# Variants of an antibody Fv against a bacterial DNA polymerase

The starting design is an antibody Fv modelled against a bacterial DNA polymerase, of which the target sequence may be one domain. All structures and binding outcomes here are computed predictions, and none comes from an experiment.

Target: MKPSEALALKRDQLAAIVARYPTTNLRVYGSVVHGKDQDNEELDLLVDALPGATLFHLGGLYNDLEELLGVPVCLLTPPEVPIKYRSQVLAEARPV

Starting design: VH: QVQLVQSGAEVKKPGASVKVSCKASGYTFTIYNIHWVRQAPGQGLEWMGRINSNSGLIKYAPRLQDRVTMTRDTSTSTVYMELSSLRSEDTAVYYCARSFQHYIDYWGQGTTVTVSS VL: DVVMTQSPLSLPVTLGQPASISCKSSQSPPYPFRLLLLNWFQQRPGQSPRRLIYEVSNRASGVPDRFSGSGSGTDFTLKISRVEAEDVGVYYCMQIFRVLYTFGQGTRLEIK

The predicted pose of the binder on its target:
Amino acid sequence: MKPSEALALKRDQLAAIVARYPTTNLRVYGSVVHGKDQDNEELDLLVDALPGATLFHLGGLYNDLEELLGVPVCLLTPPEVPIKYRSQVLAEARPV
Amino acid sequence: QVQLVQSGAEVKKPGASVKVSCKASGYTFTIYNIHWVRQAPGQGLEWMGRINSNSGLIKYAPRLQDRVTMTRDTSTSTVYMELSSLRSEDTAVYYCARSFQHYIDYWGQGTTVTVSS
Amino acid sequence: DVVMTQSPLSLPVTLGQPASISCKSSQSPPYPFRLLLLNWFQQRPGQSPRRLIYEVSNRASGVPDRFSGSGSGTDFTLKISRVEAEDVGVYYCMQIFRVLYTFGQGTRLEIK
């Protein structure tokens, strides 16, 4: 299954999962937004951490998203995006 | 302190199965993945697969997917790897390692499995 | 399948001298950002591997600053600015491609 297909199937459930954690503004970027995603490819997600977010919260969110979507997930916050690619990632990212 | 403690050494005959355990402590088990990596004598590292400790979602290395089974028990914070239809080429040290998402950081002590006729 | 090719496979070095290990990937990931999923591990004699470098160039906690990683595209390098006796061991690069974790063959560093 392509990441874009998994996202489309589960889109309505994503907000509830994000709300379990001090996080907001879940976005997709990378191959999905360029229409180039393929089977067995990771789904690239970006999320904003709210005050008080910890590694425990982000790990929990990652696990819940991967479980729901049934495809591999890569979940980053903007500071975790390497500086070389950060502007590009933030500009291309789209709400889920 | 993060620890991954593996079960003891095993000696098996060809055609048998082996099940290795990896008990985690010192961290929240369900927010990390567990990987299995093996190292044949004098050889490099070979990734076997990973399991999500929370959901049980697994990815196996394609070369081993027909023979390897991974399971976890969240109540004991333990992951298991079972390799079936053993061959002499399966003689190796088997490591568990944890990762946050895809970043492997800590490794178990290794479990020697010897397959001999 | 992705193949990770390390060179040299054996690296004798004089104490206090620099060392350099190359790692080349046979494929680029489908999105350029994922080129940063390149890691280095150290395995000292008789020990389990330990994480050394993640995301090409970030040192893991407790790793001395004499270790550095660099690279882009399919070509990556681990450098040790001054080799110490405790650096003896085997060094592995690893790349993640579509959830497949692929190690290089290893580079054995020895004191000559």
């Amino acid at each position: 299954m392509k990441p874009s297909e998994a996202l489309a199937l589960k889109r309505d459930q994503l907000a509830a999962i994000v709300a379990r954690y001090p996080t907001t503004n879940l976005r997709v970027y990378g191959s999905v937004v360029h229409g180039k995603d393929q089977d067995n490819e990771e789904l690239d997600l970006l999320v904003d951490a709210l005050p008080g977010a910890t590694l425990f919260h982000l790990g929990g969110l990652y696990n819940d998203l991967e479980e729901l979507l049934g495809v591999p997930v890569c979940l980053l916050t903007p500071p975790e995006v390497p500086i070389k690619y950060r502007s590009q990632v933030l500009a291309e990212a789209r709400p889920v | 302190q993060v620890q991954l403690v593996q079960s003891g050494a095993e000696v098996k005959k060809p055609g048998a199965s082996v099940k290795v355990s990896c008990k985690a402590s010192g961290y929240t088990f369900t927010i990390y993945n567990i990987h299995w990596v093996r190292q044949a004598p004098g050889q490099g590292l070979e990734w076997m697969g990973r399991i999500n400790s929370n959901s049980g979602l697994i990815k196996y290395a394609p070369r081993l997917q027909d023979r390897v089974t991974m399971t976890r028990d969240t109540s004991t914070s333990t992951v298991y790897m079972e390799l079936s239809s053993l061959r002499s080429e399966d003689t190796a040290v088997y490591y568990c390692a944890r990762s946050f998402q895809h970043y492997i950081d800590y490794w178990g002590q290794g479990t020697t499995v010897t397959v001999s006729s | 399948d992705v193949v990770m090719t390390q060179s040299p496979l054996s690296l004798p070095v004089t104490l206090g001298q620099p060392a350099s290990i190359s790692c080349k990937s046979s494929q680029s990931p489908p999105y350029p950002f994922r080129l940063l999923l390149l890691n280095w591990f150290q395995q000292r004699p008789g020990q389990s591997p330990r994480r050394l470098i993640y995301e090409v160039s970030n040192r893991a906690s407790g790793v001395p600053d004499r270790f550095s990683g660099s690279g882009s595209g399919t070509d990556f390098t681990l450098k040790i600015s001054r080799v110490e006796a405790e650096d003896v061991g085997v060094y592995y690069c690893m790349q993640i491609f579509r959830v497949l974790y692929t190690f290089g063959q290893g580079t054995r560093l020895e004191i000559k």

Numbering is sequential along each chain, not by an antibody scheme. Heavy T28, I31 and F100 lie against target residues from L55 to G59, while heavy N33, R50 and N52 form a polar network with target Y62, N63 and E66. Heavy Q101 hydrogen-bonds to the backbone of target L75. Light F33 and L36 cover target P82 and Y85, and light R34 forms salt bridges with target E42 and D44.

Each trial modifies the incumbent, the best design so far, and is compared with it.

## 1. Heavy N52L

Heavy N52L is predicted to destabilize the complex. The asparagine hydrogen-bonds to target N63 and E66, which a leucine side chain cannot do. This is a plausible cause, although the variant cannot be placed reliably on the target. The starting design remains the incumbent.

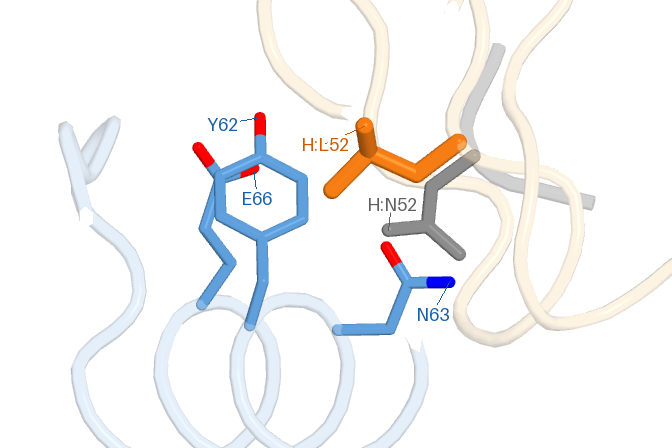
Heavy N52L, with the old side chain in gray, the new one in orange and target Y62, N63 and E66 in blue. Each close-up shows one of several predicted models, with close polar atoms joined by dashes; the text counts only contacts that most of the models share.

## 2. Heavy H102Y and light R98P

With heavy H102Y and light R98P, predicted binding worsens. The histidine rests against target C74, and the arginine hydrogen-bonds to target Q38. Tyrosine adds bulk and proline removes a donor, but the variant has no dependable binding geometry, and neither mutation can be singled out. Both are dropped.

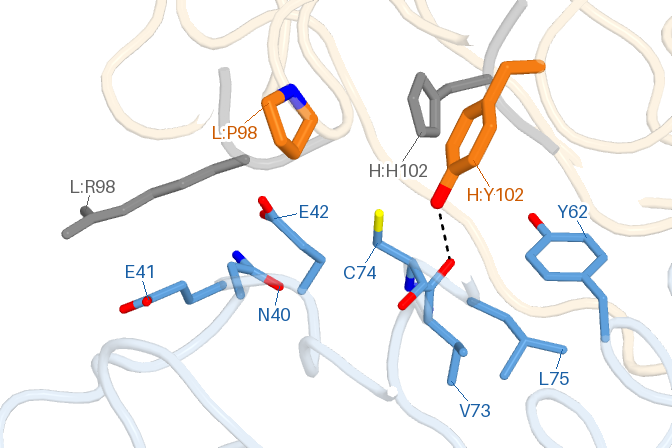
Heavy H102Y and light R98P, with target N40, E41, E42, Y62 and C74.

## 3. Heavy I31L

The heavy I31L variant is modelled to bind about as well as the incumbent. Both isomers lie against target F56 and G59, suggesting that this nonpolar patch accepts either branching pattern. Isoleucine stays.

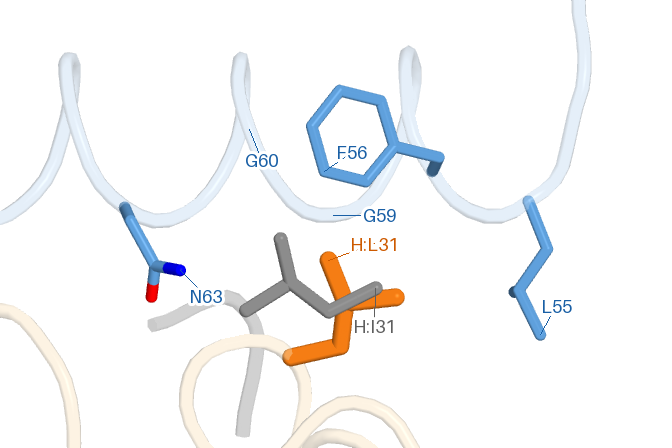
Heavy I31L, with target L55, F56, G59, G60 and N63.

## 4. Heavy I31Q and heavy L57V

The binding prediction for heavy I31Q with heavy L57V is a loss. Glutamine puts a polar amide where isoleucine meets target F56 and G59, and valine shortens the side chain that reaches target E66. Either could matter, but the new contacts are too uncertain to read. Neither mutation is kept.

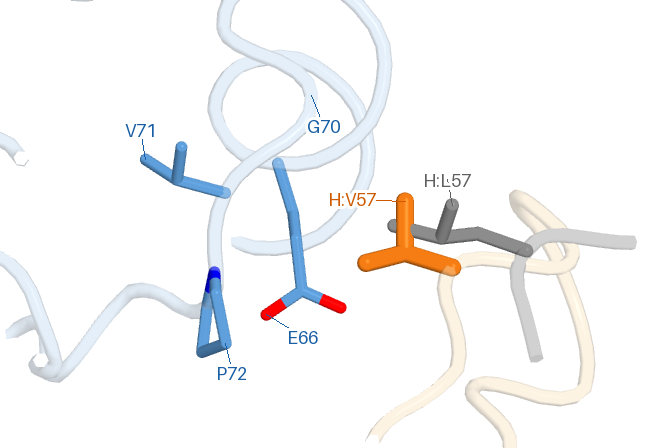
Heavy L57V, with target E66, G70, V71 and P72.

## 5. Heavy N54G and heavy F100W

Heavy N54G and F100W are made together, and the computed outcome is a large improvement. Glycine only grazes target N63, where asparagine sits more closely. Tryptophan retains phenylalanine's contacts with target L55 and G59 but not L58, and light R98 loses its hydrogen bond to target Q38.

These losses do not explain the gain. The broader ring may cover the helix better at target G59, or glycine may relax CDR-H2, but their contributions are not separated. Both mutations enter the incumbent.

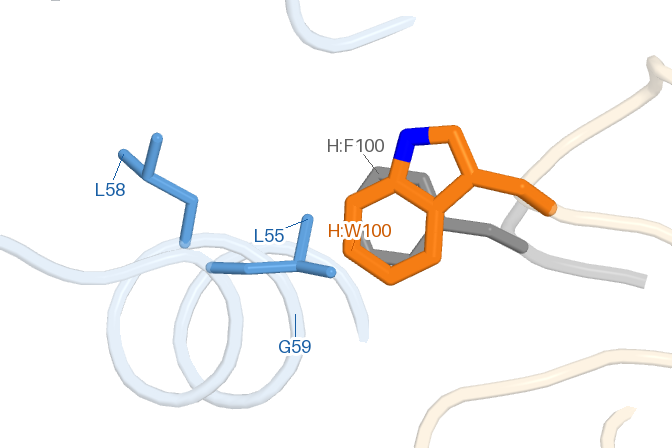
Heavy F100W, with target L55, L58 and G59.

## 6. Heavy Q101L

Heavy Q101L strongly destabilizes the modelled complex. Glutamine fits against target Y62 and L75 and hydrogen-bonds to the latter's backbone, whereas the variant finds no convincing placement. Leucine is similar in size but lacks the amide, so the hydrogen bond probably matters. Glutamine is retained.

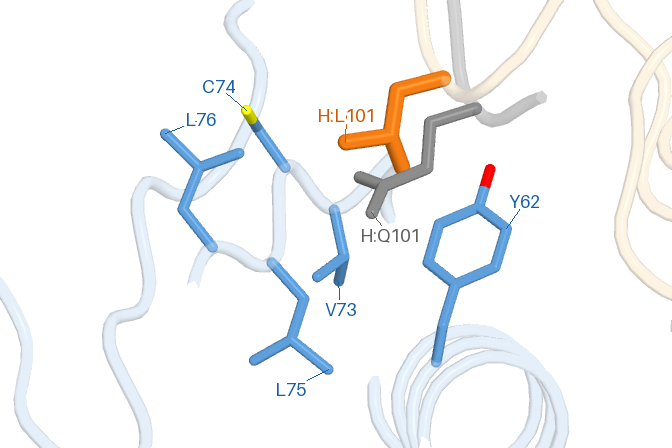
Heavy Q101L, with target Y62 and V73 through L76.

## 7. Heavy Y32N and light E55D

With heavy Y32N and light E55D, predicted binding worsens sharply. The original residues only brush target L55 and P82, respectively, and neither replacement holds a contact. Light Y31 and R34 even gain hydrogen bonds to target E92 and the E42 backbone, so the contacts leave the decline unexplained. One of the original residues may support loop shape. The pair is discarded.

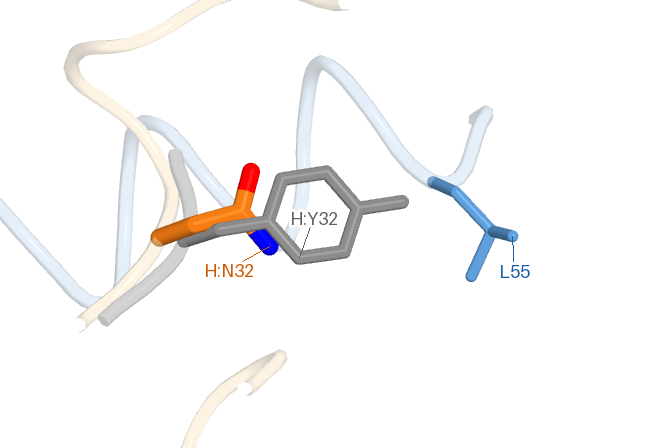
Heavy Y32N, with target L55.

## 8. Heavy S55T

The heavy S55T variant is predicted to bind better than the incumbent. Serine lies against target E67, whereas threonine meets target N63. Elsewhere, light Y31 gains a hydrogen bond to target E92, and heavy L57 loses contact with target G70, V71 and P72. The added methyl may seat CDR-H2 more snugly on the helix. The mutation is carried forward.

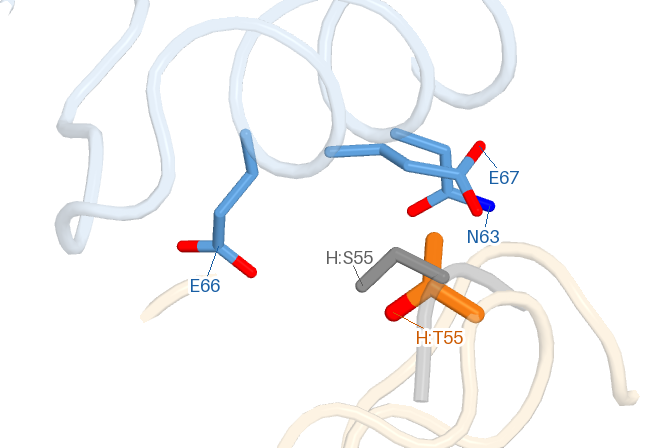
Heavy S55T, with target N63, E66 and E67.

## 9. Heavy R50L and light V99T

The prediction for heavy R50L with light V99T is a large loss of binding. Arginine's salt bridge to target E66 disappears, and leucine makes no lasting contact. Threonine keeps valine's contact with target P72 and adds E42. Light F33 also leaves target P82, and light R34 loses its salt bridge to target E42. Lost charge pairing is a likely cause, though neither mutation is tested alone. The incumbent stands.

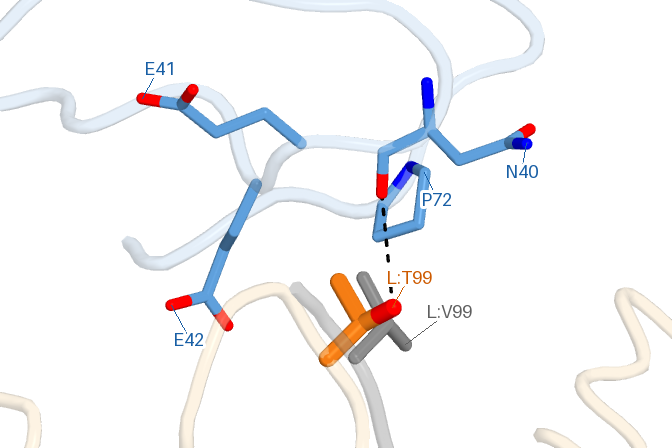
Light V99T, with target N40, E41, E42 and P72.

## 10. Heavy L57V

Heavy L57V is now made alone, and the outcome is a decline in computed binding. Leucine reaches target E66, while valine, one carbon shorter, appears unable to span the gap. This mutation may therefore have contributed to the loss in trial 4. Leucine stays.

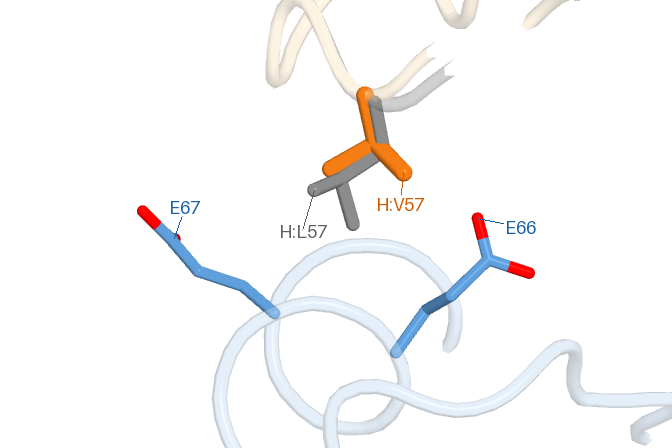
Heavy L57V, with target E66 and E67.

## 11. Heavy I31S

Heavy I31S is expected to destabilize the complex greatly. Isoleucine covers target F56 and G59, whereas serine merely skims F56. Given the tolerance for leucine in trial 3, the position appears to need nonpolar bulk. The mutation is dropped.

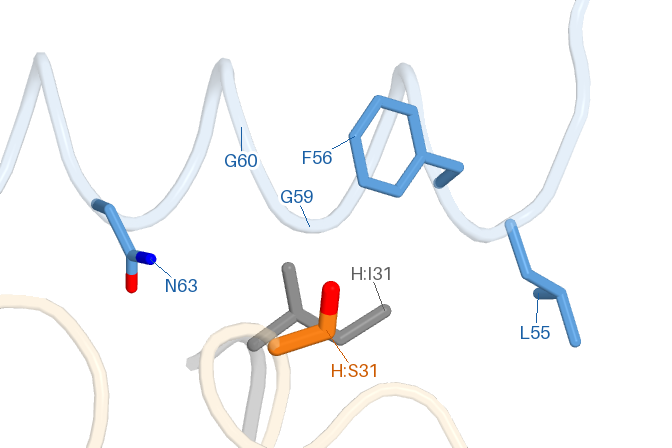
Heavy I31S, with target L55, F56, G59, G60 and N63.

## 12. Light L35D

With light L35D, predicted binding improves. Leucine has no persistent target contact, while aspartate hydrogen-bonds to target Y85. Heavy H102 and light Y31 gain hydrogen bonds to target E42 and H34, respectively, and light F33 trades target P82 for Q88. An acceptor near the tyrosine hydroxyl may help both directly and by repositioning CDR-L1. This variant becomes the incumbent.

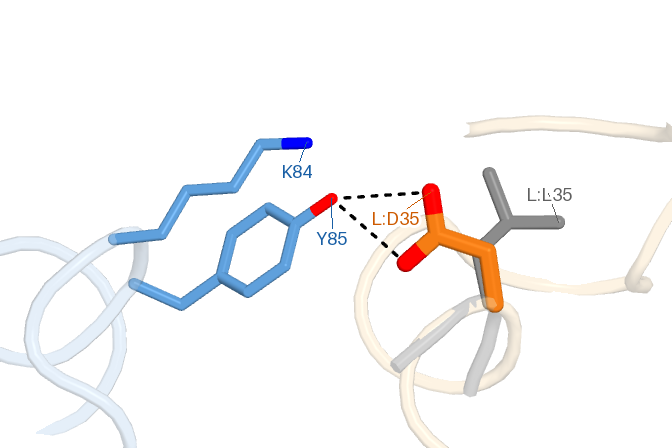
Light L35D, with target K84 and Y85.

## 13. Heavy L57H and heavy W100M

The variant with heavy L57H and W100M is modelled as a worse binder than the incumbent. Histidine keeps little of leucine's contact with target E66, and methionine holds target L55 but gives up G59. Among other shifts, heavy N33 loses its hydrogen bond to target Y62, while light R98 gains a salt bridge to target E41. Thinner coverage of the helix, from either mutation, may outweigh the gains. Neither is kept.

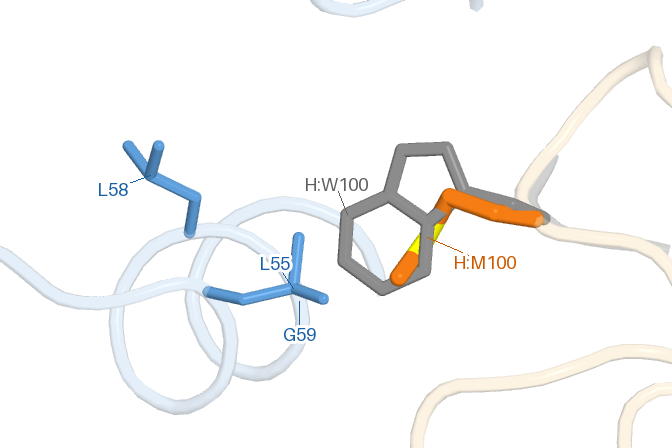
Heavy W100M, with target L55, L58 and G59.

## 14. Light F33Y

The binding prediction for light F33Y is essentially no change. Tyrosine preserves the ring's contacts with target Y29, Y85, Q88 and V89, adds G30 and E92, and hydrogen-bonds to Q88 and E92. The new bonds may only repay the cost of stripping water from these polar groups. Phenylalanine stays.

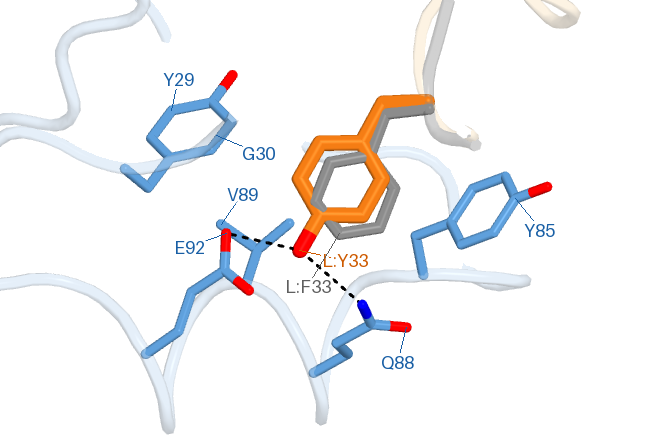
Light F33Y, with target Y29, G30, Y85, Q88, V89 and E92.

## 15. Light R98K

Light R98K is introduced, and computed binding stays about the same. The incumbent's arginine contacts target Q38 and N40 and again hydrogen-bonds to Q38. Lysine does likewise and also reaches target E41. Light V99 gains contact with target E42, while light R34 loses its bond to that residue's backbone. Either long, basic side chain seems to suit this acidic loop, and arginine is retained.

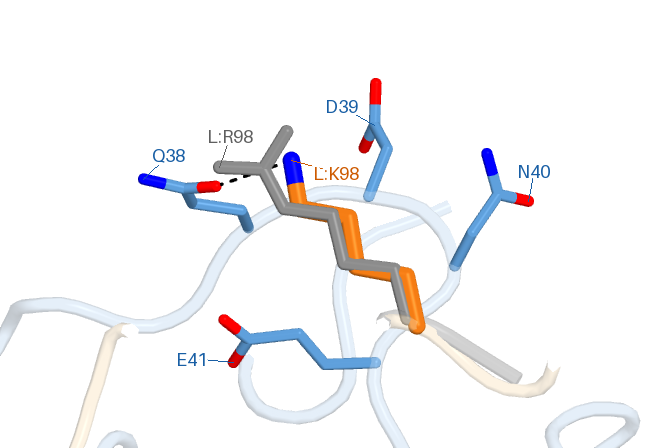
Light R98K, with target Q38, D39, N40 and E41.

## The best design and the target's preferences

The best design carries heavy N54G, S55T and F100W with light L35D. It is predicted to bind far better than the start, and its interface is modelled with confidence.

Final design: VH: QVQLVQSGAEVKKPGASVKVSCKASGYTFTIYNIHWVRQAPGQGLEWMGRINSGTGLIKYAPRLQDRVTMTRDTSTSTVYMELSSLRSEDTAVYYCARSWQHYIDYWGQGTTVTVSS VL: DVVMTQSPLSLPVTLGQPASISCKSSQSPPYPFRDLLLNWFQQRPGQSPRRLIYEVSNRASGVPDRFSGSGSGTDFTLKISRVEAEDVGVYYCMQIFRVLYTFGQGTRLEIK

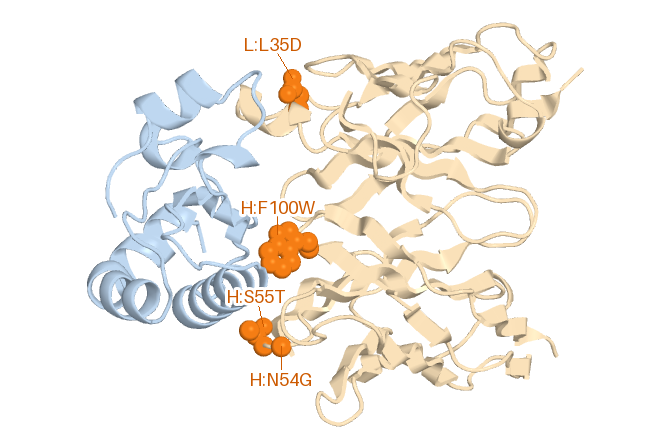
The final complex, with the target in pale blue, the binder in pale orange and side chains that differ from the start as orange spheres.

Against target L55, F56 and G59, the predictions favor nonpolar bulk: isoleucine or leucine at heavy 31 and tryptophan at heavy 100, whose benefit is seen only alongside glycine at heavy 54. Around target N63 and E66, they favor asparagine at heavy 52, threonine at heavy 55 and the reach of leucine at heavy 57. Glutamine at heavy 101 supplies the hydrogen bond to the target L75 backbone.

On the light chain, they favor phenylalanine or tyrosine at 33, aspartate at 35 facing target Y85, and arginine or lysine at 98. Light Y31, R34 and L36 also carry the interface but are never varied.

The predictions argue against leucine in place of the amides at heavy 52 and 101, serine at heavy 31 and valine at heavy 57. Paired mutations also suggest caution at heavy Y32, heavy R50 and light E55, although none is prominent in the final interface, and at heavy H102. Additional contacts alone do not ensure better predicted binding.